The target is a DUF1818 family protein from Synechococcus sp. RSCCF101, and the sequence used may represent one domain of it.

Target sequence: MTSRSGRVIVEEGPGWRFSLDRTRETHALLLAGEDWAAEFTLQEGHDLARAAADLEREWSRCSANLMPEEELCLELERGELWVQLEGCRQQRTLRFVLTPAQPGRRGVEGAWHGAATRALMASLRLLRQGALTDAGGVDASPV

The binder is a 113-residue nanobody (VHH), numbered sequentially rather than by an antibody scheme.

Starting sequence: EVQLVESGGGVVQPGGSLRLSCVASRITSIFNTRAWYRQTPGNQRDWLATISRFGSTKYADSVKGRFTVSRDNAKNTVYLQMNSLRPEDTALYYCRDIGLDYWGQGTLVTVSS

The predicted pose of the binder on its target:
């Protein structure tokens, strides 16, 4: 294995960005939606990825039983994180609120919509599975 | 096993209001998403409203503005407040736990003069 220490993995598209830079000491993950961006610790990113996986699994289980026109709204809390997956079969919105208990830590909230939701959740799945390596990203100049 | 019991149905005049309740015997999922439906004879059940564990709601266009879903998690109960009732709202109303696909027995609402 060739060491790529300092490599930045970037996945992005309309309405979303996922950037992982393991050379950063605390906030290795940058996530962005259409009009927001925020830094996350790697642990916060994993918590979001696990919550998103649970929501996706429940969504898949429920969607075979939906009536015509039915919209679904699924939510869960995991520690300091609240996450929601909502919408219809074709258009889903993923929302989150991160509310740290410690005074002075920042709160963060955001959302992804439609195709950005699908793409962002795919990146979160790769993060959860430990599959984001040099083969999964593009090399970017150090900033 | 979860049992869902609807109540609050009855006969009401057009323009009137009713509040339906749905009590679940226990909490069975961290998602705990509940929904309301109605059915007239010979037709499919129609979805009306969904409420998430934390109170986020979605409504079918046919009832938006007239019906409000809410919940009391301490009592394991969801409610359907129905206002400005019309004769076409006459139906058997069902509560469902979406994740487990459990249905209640239904409660009848009749809107007539």
């Amino acid at each position: 294995m060739t060491s790529r220490s300092g490599r930045v993995i970037v996945e992005e598209g309309p309405g979303w960005r996922f950037s992982l830079d393991r050379t950063r000491e605390t906030h290795a993950l940058l996530l962005a939606g259409e009009d927001w961006a925020a830094e996350f610790t790697l642990q916060e990113g994993h918590d979001l990825a696990r919550a998103a996986a649970d929501l996706e699994r429940e969504w898949s289980r429920c969607s075979a039983n939906l009536m015509p026109e039915e919209e679904l709204c699924l939510e869960l809390e995991r520690g300091e994180l609240w996450v929601q997956l909502e919408g219809c079969r074709q258009q889903r919105t993923l929302r989150f609120v991160l509310t740290p208990a410690q005074p002075g830590r920042r709160g963060v909230e955001g959302a992804w919509h439609g195709a950005a939701t699908r793409a962002l959740m795919a990146s979160l799945r790769l993060l959860r599975q430990g599959a984001l390596t040099d083969a999964g990203g593009v090399d970017a100049s150090p900033v | 096993e979860v049992q869902l019991v609807e109540s609050g149905g009855g006969v009401v005049q057009p323009g009137g209001s009713l509040r339906l309740s749905c009590v679940a015997s226990r909490i069975t999922s961290i998602f705990n998403t509940r929904a309301w439906y109605r059915q007239t004879p010979g037709n499919q059940r129609d979805w009306l409203a969904t409420i998430s564990r934390f109170g986020s709601t979605k409504y079918a266009d046919s009832v938006k503005g007239r019906f409000t879903v809410s919940r009391d998690n301490a009592k394991n109960t969801v409610y359907l407040q129905m206002n400005s009732l019309r004769p076409e709202d006459t139906a058997l109303y069902y509560c469902r736990d979406i994740g487990l696909d459990y249905w209640g027995q239904g409660t009848l609402v009749t809107v007539s003069s």

The target site comprises a helical stretch (Asp54 to Asn65), a glutamate-rich loop (Leu66 to Leu72) and strands bearing Cys73 to Glu77, Trp82, Gln84, Glu86 and Arg95. All structures and binding changes are computational predictions, unconfirmed by measurement. Each design mutates the reference, the best binder up to that point, and is compared with it.

Following F31T and I98L, the binder is predicted to bind far more weakly. In the reference, CDR1 Phe31 rests against target Leu55, Glu58 and Leu76, and CDR3 Ile98 against Cys62 and Leu72. The variant has no reliable pose. Losing the aromatic ring is a plausible cause, but the mutations cannot be separated.

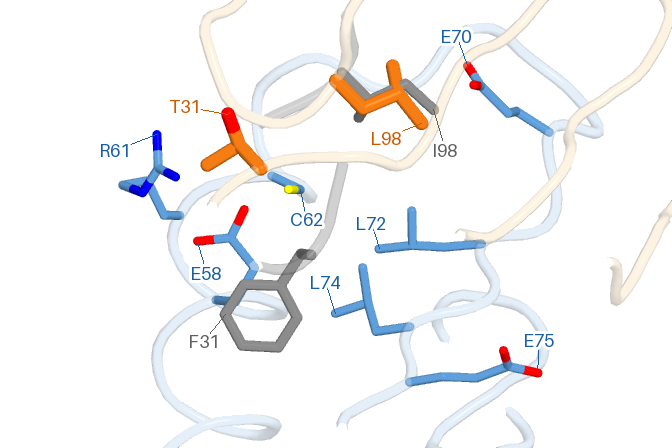
F31T and I98L overlaid on the reference pose near target Glu58, Cys62 and Leu72, with old side chains gray, new ones orange and target residues blue. The close-ups each come from a single predicted structure, whose polar contacts are dashed; the description keeps to bonds found in a majority of the models.

With S56R, binding is expected to decrease. CDR2 Ser56 hydrogen-bonds to target Glu75 and Gln84, whereas arginine lies against Cys73 and forms a salt bridge with Glu86. It also approaches the positively charged target Arg95, and binder Trp47 loses contact with Glu71. Together these costs may outweigh the new ion pair.

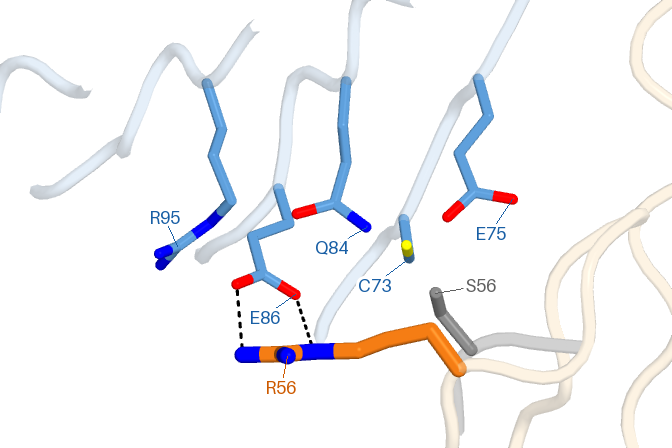
S56R with target Cys73, Glu75, Gln84, Glu86 and Arg95.

The predicted effect of F31W with F54V is a large reduction in binding, and the binder cannot be placed with confidence. The pair enlarges the ring beside target Leu55 and Leu76 and removes the CDR2 ring that covers Glu75 and Glu77. Crowding, lost packing or both could be responsible.

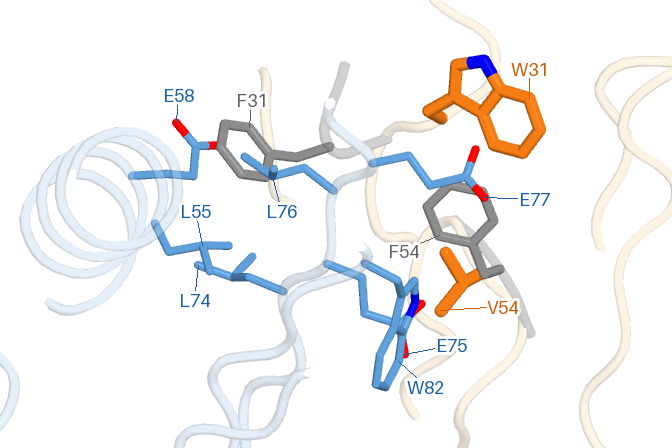
F31W and F54V overlaid on the reference pose near target Leu55, Glu75, Leu76 and Glu77.

After K58T, the modelled binding is weaker. CDR2 Lys58 forms salt bridges with target Glu71 and Glu86, while threonine only grazes Glu71. This acidic patch appears to need a long, positively charged side chain.

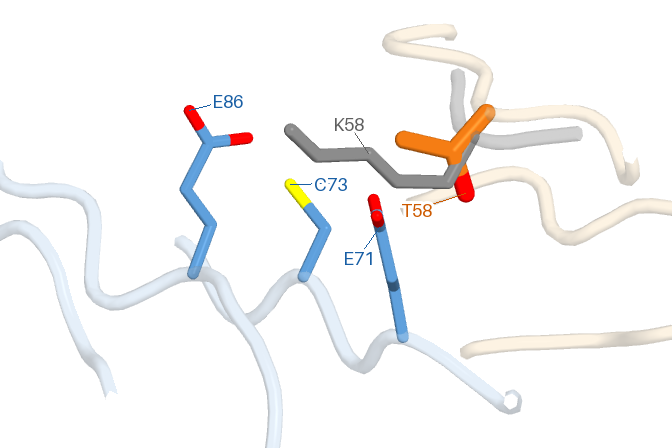
K58T with target Glu71, Cys73 and Glu86.

Once T33V and S56R are combined, binding is expected to increase, and this design becomes the reference. Arg56 again contacts target Cys73 and pairs with Glu86. Because S56R alone was unfavorable, the difference points to T33V, at least in this pairing. CDR1 Val33, like threonine, only brushes target Leu72, Cys73 and Leu74. A methyl may suit these nonpolar neighbors better than a hydroxyl, but the contacts do not explain the gain.

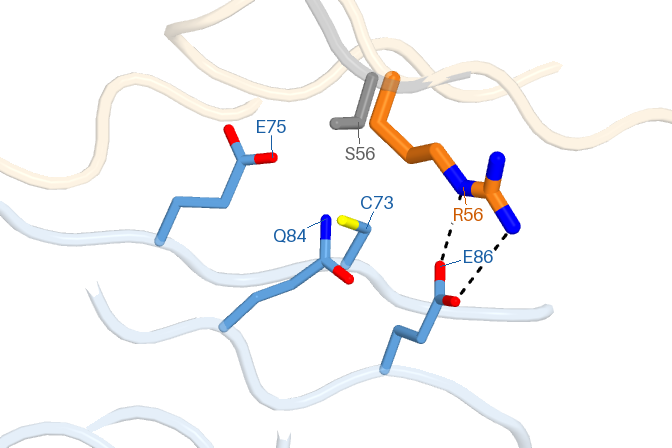
S56R in the T33V background, with target Cys73, Glu75, Gln84 and Glu86.

R56L is predicted to reduce binding. Leucine lies against target Cys73 and Gln84 but cannot pair with Glu86. Binder Ile98 gains contact with Leu66, while framework Tyr37 and Trp47 lose Met67, and Trp47 also loses Glu69. A nonpolar side chain seems a poor match here, and the looser hold on the loop may add to the cost.

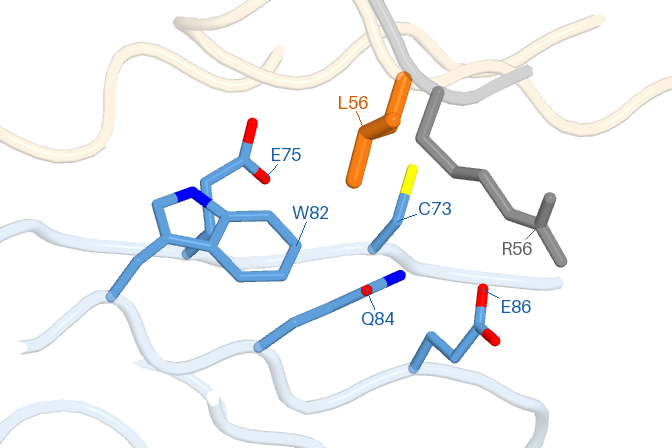
R56L with target Cys73, Gln84 and Glu86.

Following S52V, predicted binding is far weaker and no dependable pose emerges. CDR2 Ser52 sits against target Cys73 and hydrogen-bonds to Glu75. Valine removes the hydroxyl and adds branched bulk, probably where there is little room.

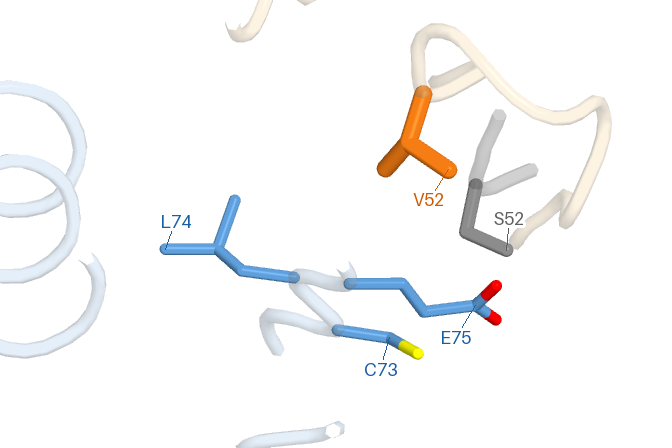
S52V with target Cys73, Leu74 and Glu75.

With R56N and D101S, binding is expected to stay about level, and the reference is kept. Asn56 exchanges the target Cys73 and Glu86 contacts for a hydrogen bond to Glu75, while binder Phe54 loses its backbone bond to that glutamate. In CDR3, Ser101 barely reaches target Asn65, against which Asp101 rests. The Glu86 salt bridge at position 56 thus seems replaceable by another polar contact, although opposing effects could be hidden.

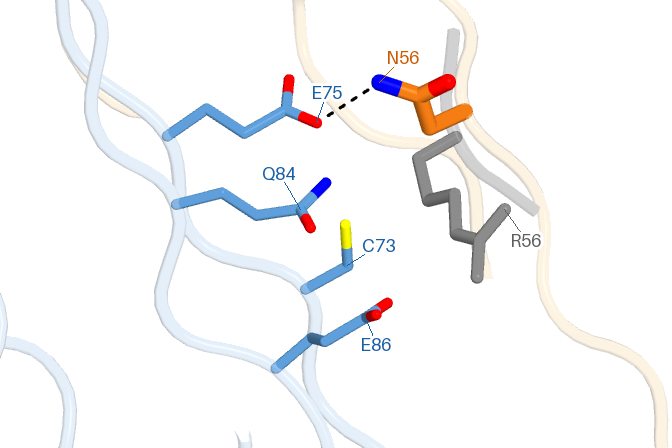
R56N with target Cys73, Glu75, Gln84 and Glu86.

The computed effect of S52I is a large loss of binding, with no reliable pose. Like valine, isoleucine is branched and cannot hydrogen-bond to target Glu75, which supports a need for a small polar residue beside Cys73.

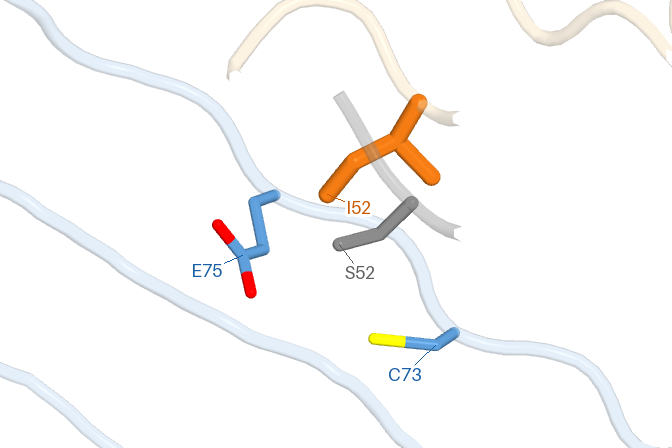
S52I with target Cys73 and Glu75.

After G99N, the binder is predicted to bind more strongly, and this design becomes the reference. CDR3 Gly99 only skims target Glu58, Arg61 and Cys62. Asparagine hydrogen-bonds to Glu58, and its backbone bonds to Arg61. This polar attachment to the helix apparently outweighs the lost contact between binder Ile98 and target Leu72.

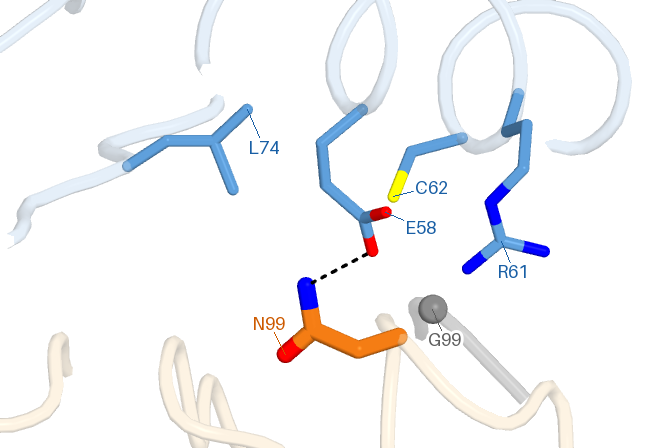
G99N with target Glu58, Arg61 and Cys62.

Once V33M and R96L are introduced, binding is expected to fall sharply, and the pose becomes uncertain. Methionine lengthens the side chain facing target Leu72 to Leu74, while leucine cannot reproduce the hydrogen bond from CDR3 Arg96 to the Asn65 backbone. Either mutation could account for the loss.

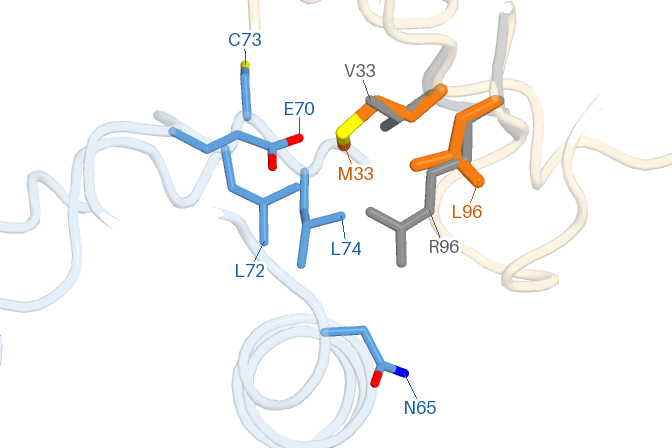
V33M and R96L overlaid on the reference pose near target Asn65, Glu70, Leu72 and Leu74.

F31H is predicted to reduce binding greatly, leaving no trustworthy pose. Binder Phe31 now lies against target Leu55, Glu58, Leu74 and Leu76. Histidine keeps a ring but is smaller and more polar, so this single mutation suggests that the leucine-rich patch depends on a hydrophobic partner.

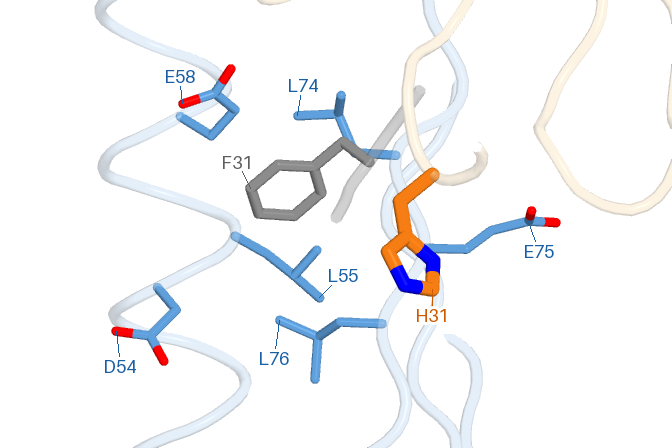
F31H overlaid on the reference pose near target Leu55, Glu58, Leu74 and Leu76.

Following D101T, the modelled binding is weaker. In this reference, Asp101 hydrogen-bonds to target Asn65, which threonine hardly reaches. Binder Ile98 gains contact with Leu66, but framework Trp103 loses Met67. The missing hydrogen bond may contribute, although Ser101 was tolerated alongside R56N in an earlier background.

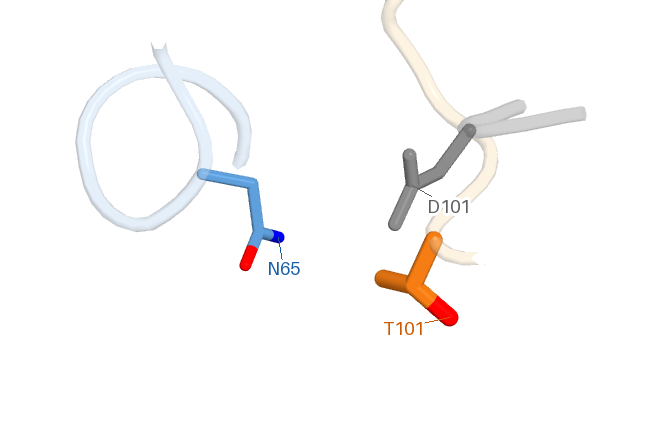
D101T with target Asn65.

With D101W, binding is expected to decrease. Despite its size, tryptophan makes only marginal contact with target Asn65, and binder Asn99 loses its backbone bond to Arg61. A new salt bridge from Arg96 to target Glu70 and renewed packing of Ile98 on Leu72 apparently do not compensate for the weaker hold on the helix.

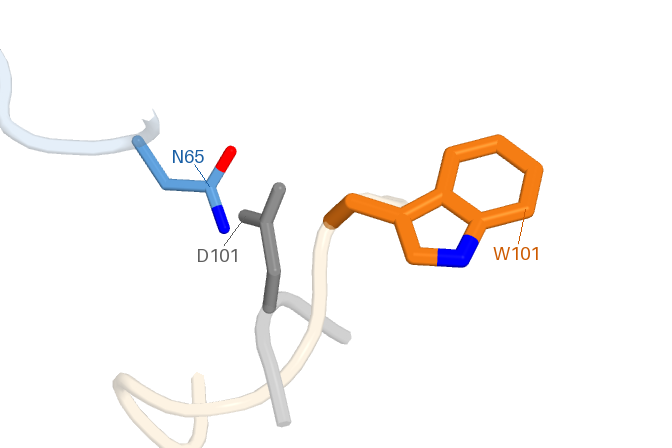
D101W beside target Asn65, with the reference binder overlaid on the new pose.

T50N leaves predicted binding about the same and is not carried forward. CDR2 Thr50 lightly touches target Glu70 and Glu71, whereas asparagine hydrogen-bonds to the Glu71 backbone. Binder Ile98 regains Leu72, but Trp47 loses Glu71, so gains and losses may cancel.

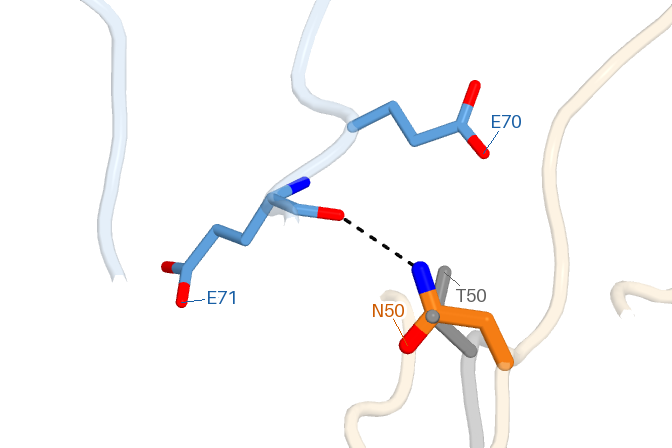
T50N with target Glu70 and Glu71.

After I30T, the binder is predicted to bind about as strongly as before, and the reference stands. CDR1 Ile30 only grazes target Glu75, and threonine makes no persistent contact, consistent with a peripheral position.

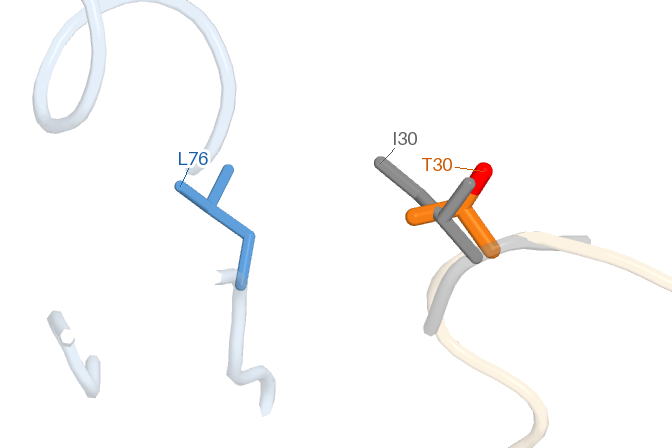
I30T with target Leu76.

With I98V, binding is expected to increase, and this design becomes the reference. The shorter valine keeps the contact with target Cys62. Binder Arg96 gains a salt bridge with Glu70, while Trp47 loses Met67. Less bulk may let CDR3 settle more favorably, although the same salt bridge did not rescue D101W.

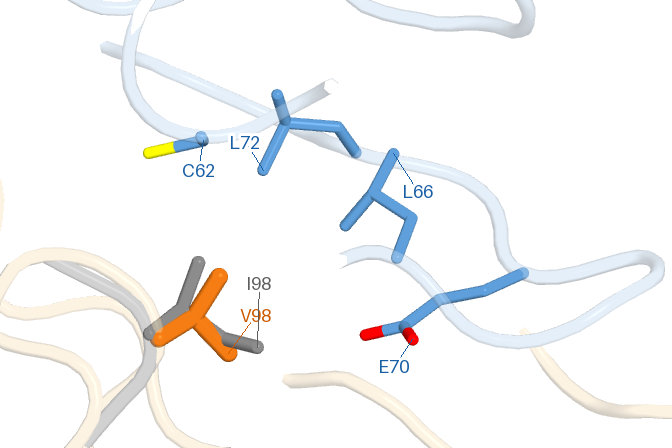
I98V with target Cys62, Leu66, Glu70 and Leu72.

The predicted effect of S52K with K58P is a large reduction in binding, with no credible pose. Lysine is much longer than the serine bonded to target Glu75, while proline removes the salt bridges to Glu71 and Glu86 and may distort the binder strand. Earlier single mutations at each position were also unfavorable, so both could contribute.

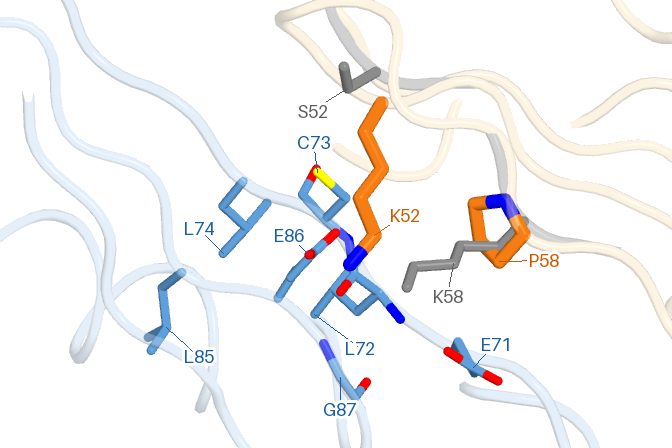
S52K and K58P overlaid on the reference pose near target Glu71, Cys73 and Glu86.

The best design overall carries T33V, S56R, I98V and G99N. It is predicted to bind far better than the starting nanobody, with a confidently modelled interface.

Final sequence: EVQLVESGGGVVQPGGSLRLSCVASRITSIFNVRAWYRQTPGNQRDWLATISRFGRTKYADSVKGRFTVSRDNAKNTVYLQMNSLRPEDTALYYCRDVNLDYWGQGTLVTVSS

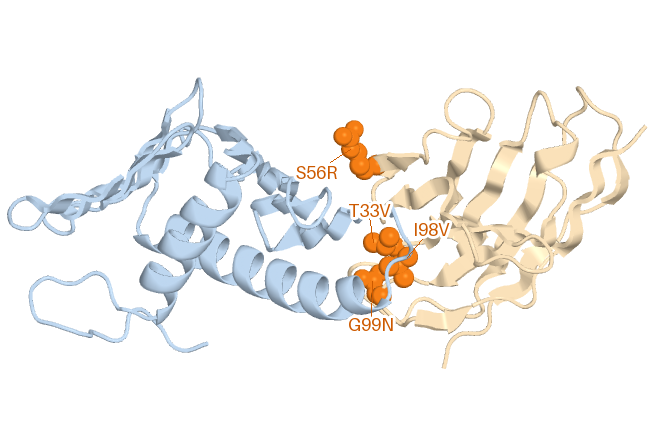
The final complex, with the target pale blue, the binder pale orange and side chains that differ from the start as orange spheres.

Against this target, the predictions favor a phenylalanine at binder position 31 for the patch formed by Leu55, Leu74 and Leu76, a small hydrogen-bonding serine at 52 for Glu75, and a positively charged lysine at 58 for Glu71 and Glu86. Position 56 suits a polar or charged residue, with arginine favored only alongside Val33. Along the target helix, the preferred CDR3 has a compact valine at 98 against Cys62, asparagine at 99 for Glu58 and Arg61, and aspartate at 101 for Asn65.

Binder Phe54 covers target Glu75 and Glu77, Arg96 links Asn65 and Glu70, and framework Tyr37, Trp47 and Trp103 hold the loop from Met67 to Glu71, although none of these was mutated alone. Positions 30 and 50 tolerate the substitutions tried. The predictions disfavor a more polar ring at 31, branched nonpolar residues at 52, leucine at 56, loss of charge at 58, and threonine or tryptophan at 101.